Interviewer: The target is a DUF952 domain-containing protein from Kitasatospora, with this sequence: MILHLAPLDDWLRDPGRPYSATSLLTDGYIHCSPDEPTALAVANVFFAAAPDPLMALLIEEDRVEPMIRWEAPTGDRPPGTAPDVLFPHIYGRLNRTAVVGLEKLERGPDGRWARFLPWS

The starting design is a 70-residue minibinder: SEERRKEDVQRVFRIHLEDYEIVNAYVKDPAERARLRARLRKALRALVAEHPQFLPGVDLEAFFAAQDAQ

Predicted complex (target, then binder):
């Protein structure tokens, strides 16, 4: 199980087609996290001002059609992540059939992302 | 395989039903909510129309009406 963070509007931009994140165009891959604690750290570093609702797509690695590479951070490691963390990168548009669940991120009283709320 | 295709269709369908629930629960701007509802209705109706053998007994219009009445 790996996680991808997206605003709900981005996930629903063209729901009849494979999912494409902006990073696919700019970086060549879709950024994912290996687990919920890492995804939460990424949310607070890179998605602090993201529009609500912010979603975590729960992705089954074996269902992903594009190639996945597990790679070290390209810059400084996000604070709050393990020192030896590797991030799964999806090298292509994500087939929506690989998404097996959704979670909504919830802000705490301090305005930071605090937890994941499983949907349904 | 046919079983894999059935599983894939049912998964996408279930996820988009959940997306519709999330839109109604958390998208408060009426114009944005209406826009996202329309995208999801089109996608869900297309799935039922294209794959009725994988999605038997689905009453989407009752689902939309129930969700939108909340």
């Amino acid at each position: 199980m790996i996680l991808h963070l997206a605003p709900l509007d981005d996930w629903l931009r063209d729901p009849g087609r494979p999912y494409s994140a902006t990073s696919l165009l700019t970086d060549g891959y879709i950024h994912c996290s290996p687990d919920e604690p890492t995804a939460l750290a990424v949310a607070n570093v890179f998605f602090a001002a993201a529009p609500d609702p912010l979603m975590a797509l729960l992705i089954e690695e074996d269902r992903v059609e594009p190639m996945i590479r597990w790679e070290a951070p390209t810059g400084d490691r996000p604070p709050g992540t393990a020192p030896d963390v590797l991030f799964p990168h999806i090298y292509g548009r994500l087939n929506r059939t690989a998404v097996v669940g959704l979670e909504k991120l919830e802000r705490g009283p301090d305005g930071r992302w605090a937890r994941f709320l499983p949907w349904s | 395989s046919e079983e894999r295709r059935k599983e894939d269709v049912q998964r996408v369908f279930r996820i988009h039903l959940e997306d519709y629930e999330i839109v109604n629960a958390y998208v408060k701007d009426p114009a944005e909510r209406a826009r996202l509802r329309a995208r999801l209705r089109k996608a869900l109706r297309a799935l039922v129309a294209e794959h009725p053998q994988f999605l038997p007994g689905v009453d989407l219009e009752a689902f939309f009406a129930a969700q939108d009445a909340q």

How does it sit?

Designer: Its first helix runs along the target, from R63 and T97 past the strand at V100 to L102 and on to W119. Its second helix lies against the target's L12 and P15. Every structure and outcome here is computed, and no binding has been measured.

Interviewer: Weaker or stronger: the binder with D to S at position 8 and L to K at position 36?

Designer: Much weaker, as predicted. Binder D8 rests against target T97, and binder L36 against target L12. With both changed, no reliable pose emerges. Lysine may suit a greasy neighbour poorly, but this design cannot separate the changes.

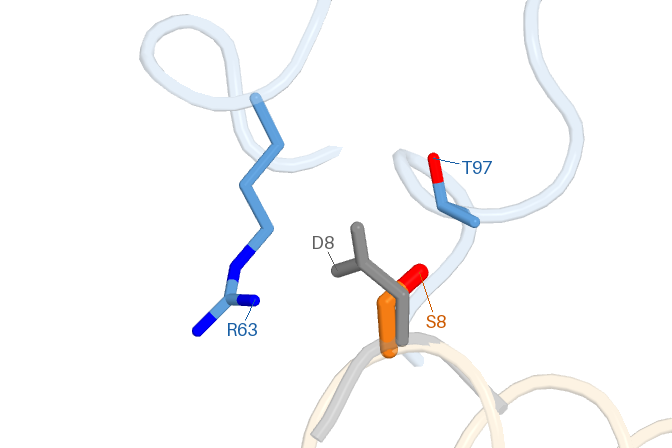
D to S at position 8, overlaid on the earlier pose near target R63 and T97, with the old side chain gray, the new orange and target residues blue. Each close-up shows one of several predicted models, with close polar atoms joined by dashes; the discussion ignores those that don't recur across predictions.

Interviewer: Is binding better after R to A at position 39, or not?

Designer: Better, yes, in the prediction, so this becomes the baseline. On the second helix, R39 forms a salt bridge with target D9, hydrogen-bonds to L12's backbone and touches R13 and P15. Alanine keeps only P15, but elsewhere binder R11 pairs with target E60, R4 reaches R63, and H16 reaches P15. Perhaps removing a long side chain lets the helices settle.

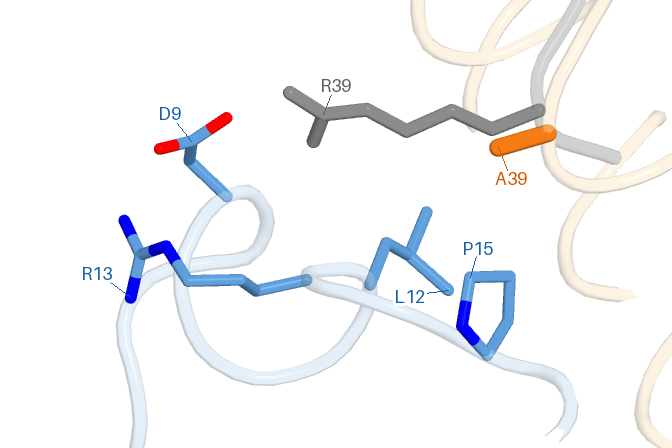
R to A at position 39, with target D9, L12, R13 and P15.

Interviewer: Does R to Y at position 4 make this binder stickier?

Designer: No, it is predicted to be far less sticky. Early in the first helix, R4 lies against target R63. Tyrosine removes that clash of charges, yet no dependable pose remains. The contacts don't explain why.

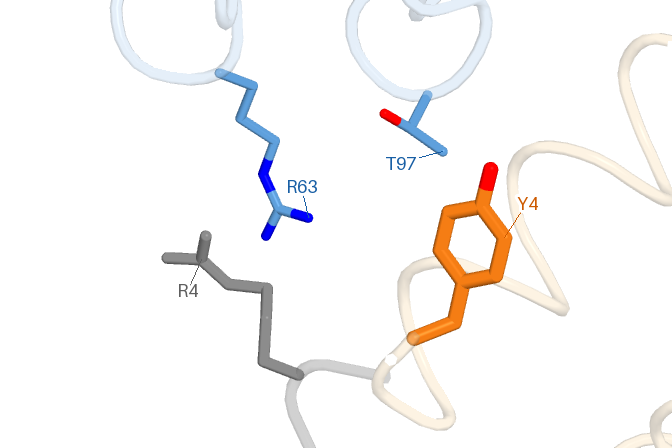
R to Y at position 4, overlaid on the earlier pose near target R63 and T97.

Interviewer: Weaker or stronger with I to F at position 15?

Designer: Far weaker, by prediction. Midway along the first helix, I15 nestles against target G101 and L102. With phenylalanine the binder has no convincing placement, suggesting too little room for a ring against that strand.

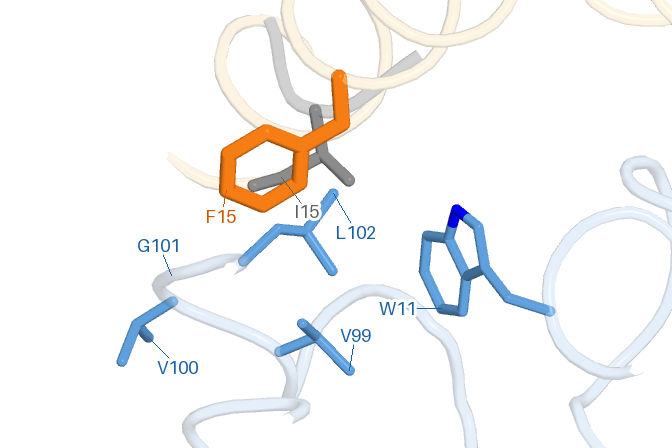
I to F at position 15, with target W11 and V99 to L102.

Interviewer: Is binding better after I to F at position 22?

Designer: No, the predicted binding is much worse. Binder I22 fits among target L8, M55, L102 and W119, and the pose becomes uncertain without it. Phenylalanine is hydrophobic too, so size or shape is the likely problem.

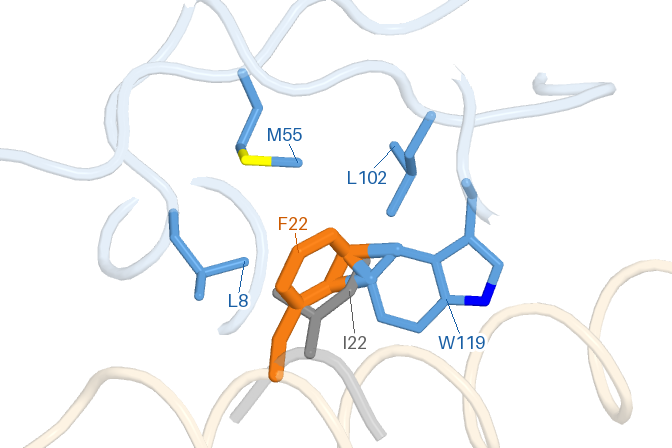
I to F at position 22, with target L8, M55, L102 and W119.

Interviewer: Do R to G at position 11 and R to D at position 14 make it stickier?

Designer: No, far less sticky, as modelled. Binder R11 pairs with target E60, lies against R63 and V100, and hydrogen-bonds to T97's backbone, while binder R14 bonds to V100's backbone. The new design has no trustworthy pose. Neither replacement has arginine's reach, and glycine can loosen a helix, so either could be responsible.

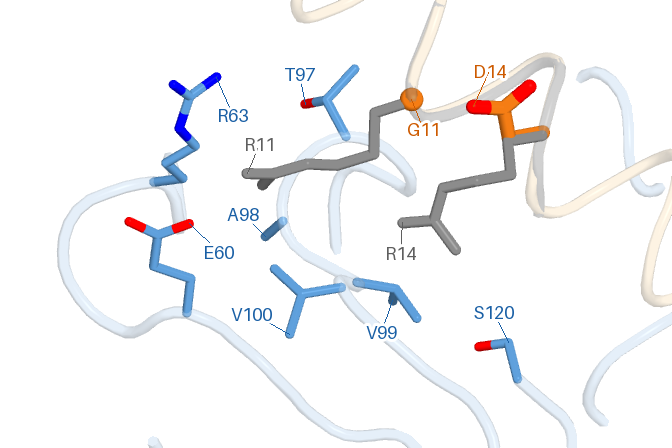
R to G at position 11 and R to D at position 14, overlaid on the earlier pose near target E60, R63, T97 and V100.

Interviewer: Weaker or stronger with L to I at position 40?

Designer: Predicted to be much weaker. Binder L40 covers target L12 and P15, and with isoleucine the placement is unresolved. Branching nearer the backbone may spoil the fit or strain the second helix.

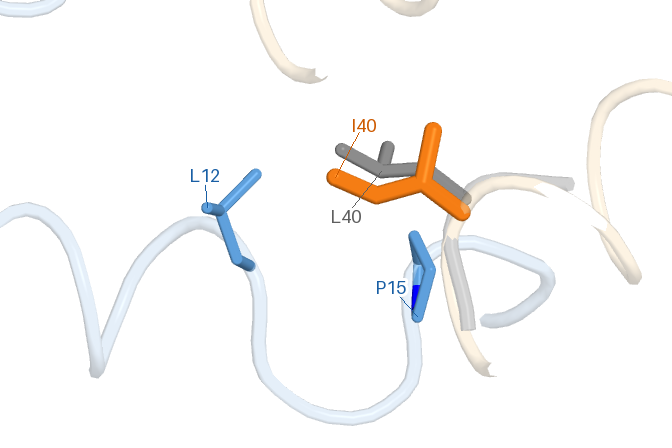
L to I at position 40, with target L12 and P15.

Interviewer: Is binding better after D to S at position 19 and E to Q at position 21, or not?

Designer: Better, the prediction says, and both join the baseline. Binder S19 keeps the hydrogen bond to target W11 but gives up aspartate's packing against W11 and L12. Binder Q21 bonds to and rests on target W119, as glutamate does. Binder I15 gains W11, while R11 loses its E60 salt bridge. Neutral groups may cost less to bury beside tryptophans, though neither change can take the credit alone.

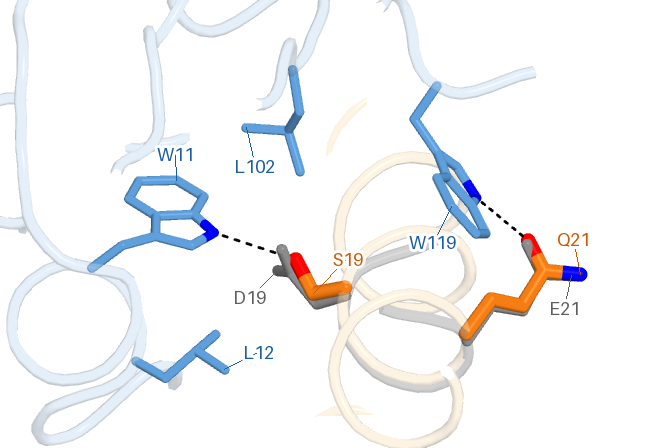
D to S at position 19 and E to Q at position 21, with target W11, L12, L102 and W119.

Interviewer: Does I to L at position 15 make it stickier?

Designer: No, it is expected to be far less sticky. Leucine keeps target G101 and L102 but trades W11 for V99. Given the phenylalanine result, this spot seems to need isoleucine's particular shape.

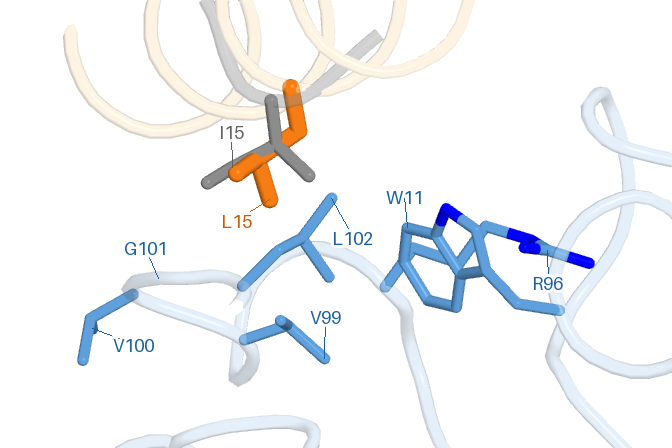
I to L at position 15, with target W11 and V99 to L102.

Interviewer: Weaker or stronger with D to V at position 8?

Designer: Much weaker, as computed. In this baseline, binder D8 forms a salt bridge with target R63 and touches T97. Valine only grazes R63. Despite new contacts farther along, binder R11 and Q21 lose their hydrogen bonds to target T97 and W119. The negative charge probably anchors this end.

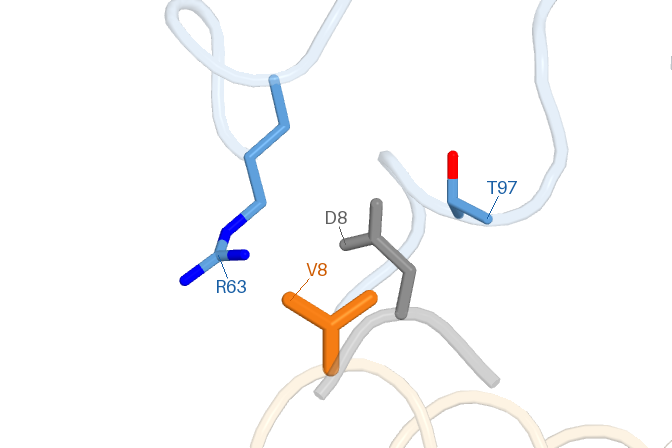
D to V at position 8, with target R63 and T97.

Interviewer: Is binding better after D to S at position 8 alone?

Designer: No, it's predicted to be far worse. Serine hydrogen-bonds to target R63 and still touches T97, while binder R11 swaps its T97 backbone bond for a salt bridge with E60. A neutral hydrogen bond apparently cannot replace aspartate's charge pairing.

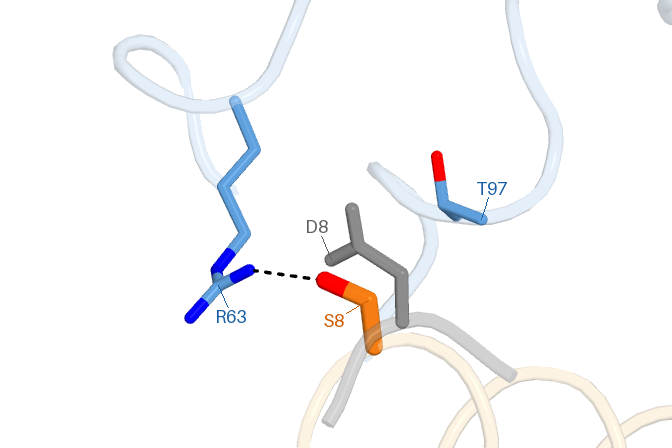
D to S at position 8, with target R63 and T97.

Interviewer: Do R to Y at position 11 and V to L at position 23 make it stickier?

Designer: No, less sticky in the prediction. Binder Y11 still lies against target R63 and V100 but loses the T97 backbone bond. Binder V23 skims target L8 and L12, and leucine skims only L12. Binder Y26 gains contacts, but R14 and Q21 lose their hydrogen bonds to target V100 and W119. The missing bonds may explain the drop, without singling out either change.

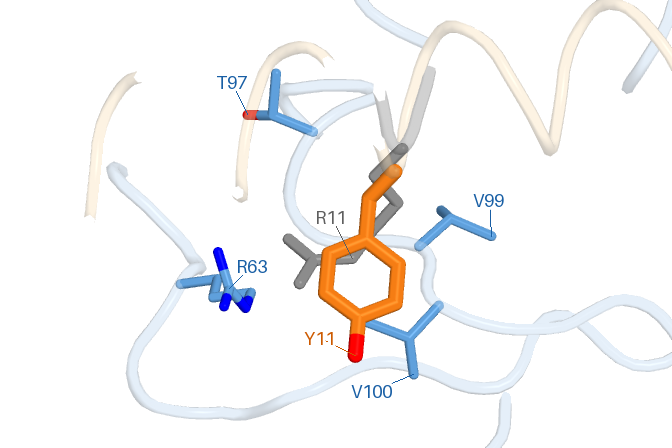
R to Y at position 11, with target R63, T97, V99 and V100.

Interviewer: Weaker or stronger with V to P at position 23 and L to Y at position 36?

Designer: Far weaker, as modelled. Binder P23 makes no lasting contact, and position 36 leaves target L12 for P53 and W119. The binder shifts, and its E18 and Q21 come off W119. Proline could distort the first helix, or tyrosine could be too bulky.

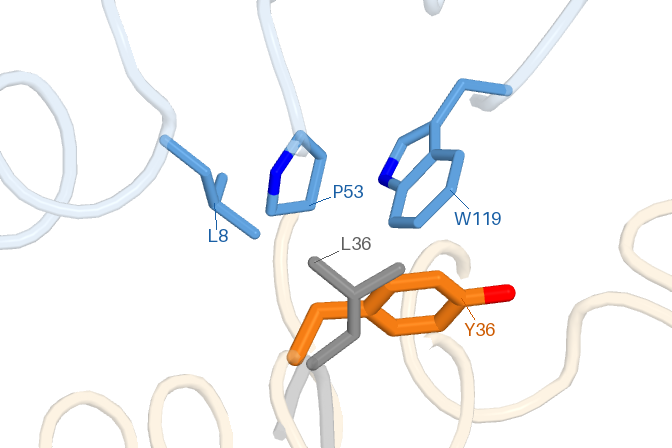
L to Y at position 36, with the old binder overlaid on the new pose near target L8, P53 and W119.

Interviewer: Is binding better after E to R at position 32, or not?

Designer: Better, yes, by prediction, making this the baseline. On the second helix, E32 sits near target D9, negative beside negative. Arginine forms a salt bridge there and hydrogen-bonds to target D52's backbone, while binder L36 also reaches D9. Turning repulsion into attraction is the likely benefit.

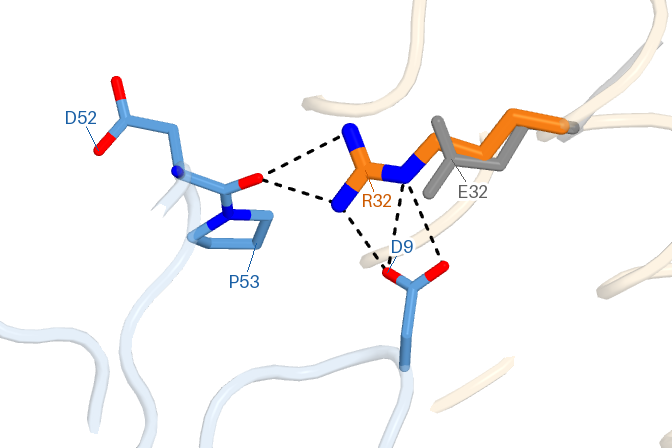
E to R at position 32, with target D9, D52 and P53.

Interviewer: Does E to Q at position 18 make it stickier?

Designer: No, about equally sticky, as predicted, so E18 stays. Both side chains lean on target W119, and binder S19 gains a contact with L12. Charge seems to matter little here.

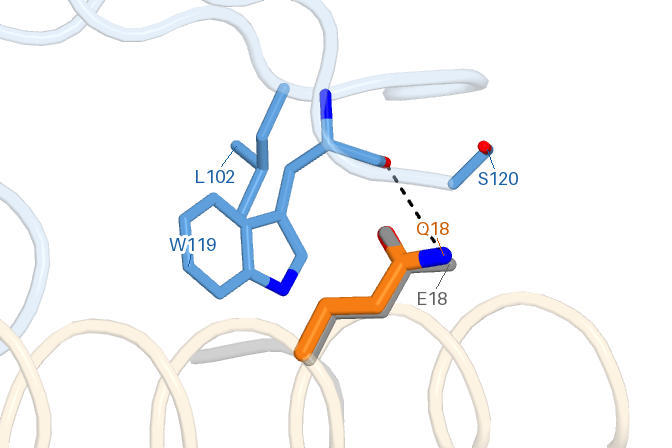
E to Q at position 18, with target L102, W119 and S120.

Interviewer: Weaker or stronger with A to F at position 43?

Designer: Neither, in the prediction, so A43 stays. Alanine touches target P15, and phenylalanine adds G16. Binder H16 moves from P15 to target W11 and R96, while binder E7 loses its salt bridge with R63. The gains and losses may cancel.

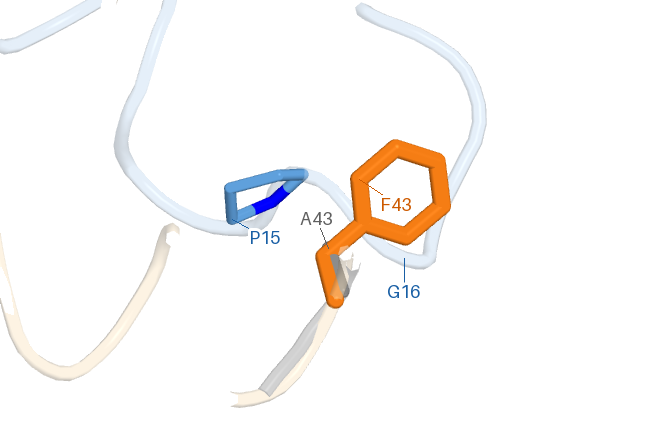
A to F at position 43, with target P15 and G16.

Interviewer: Which design is best overall?

Designer: The one with R to A at position 39, D to S at position 19, E to Q at position 21 and E to R at position 32. It is predicted to bind far better than the start, with a confidently modelled interface: SEERRKEDVQRVFRIHLESYQIVNAYVKDPARRARLRAALRKALRALVAEHPQFLPGVDLEAFFAAQDAQ

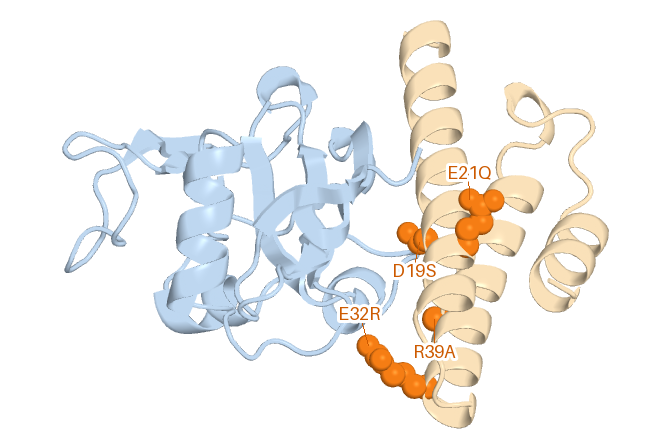
The final complex, with the target pale blue, the binder pale orange and the changed side chains as orange spheres.

Interviewer: What does this target want from a binder?

Designer: The predictions favor precisely shaped hydrophobic side chains: binder I15 against target W11, G101 and L102, I22 among L8, M55, L102 and W119, and L40 over L12 and P15. Around these, they favor a negative charge at binder position 8 facing target R63, a positive one at 32 facing D9, and a small residue at 39. Neutral, polar S19 and Q21, judged as a pair, suit the target's tryptophans.

They also favor keeping binder R4, along with R11, R14 and L36, though those three are only tested in combined changes. Positions 18 and 43 look more tolerant. What they suggest avoiding is rings at 15 and 22, altered branching at 15 and 40, and loss of the charge at 8.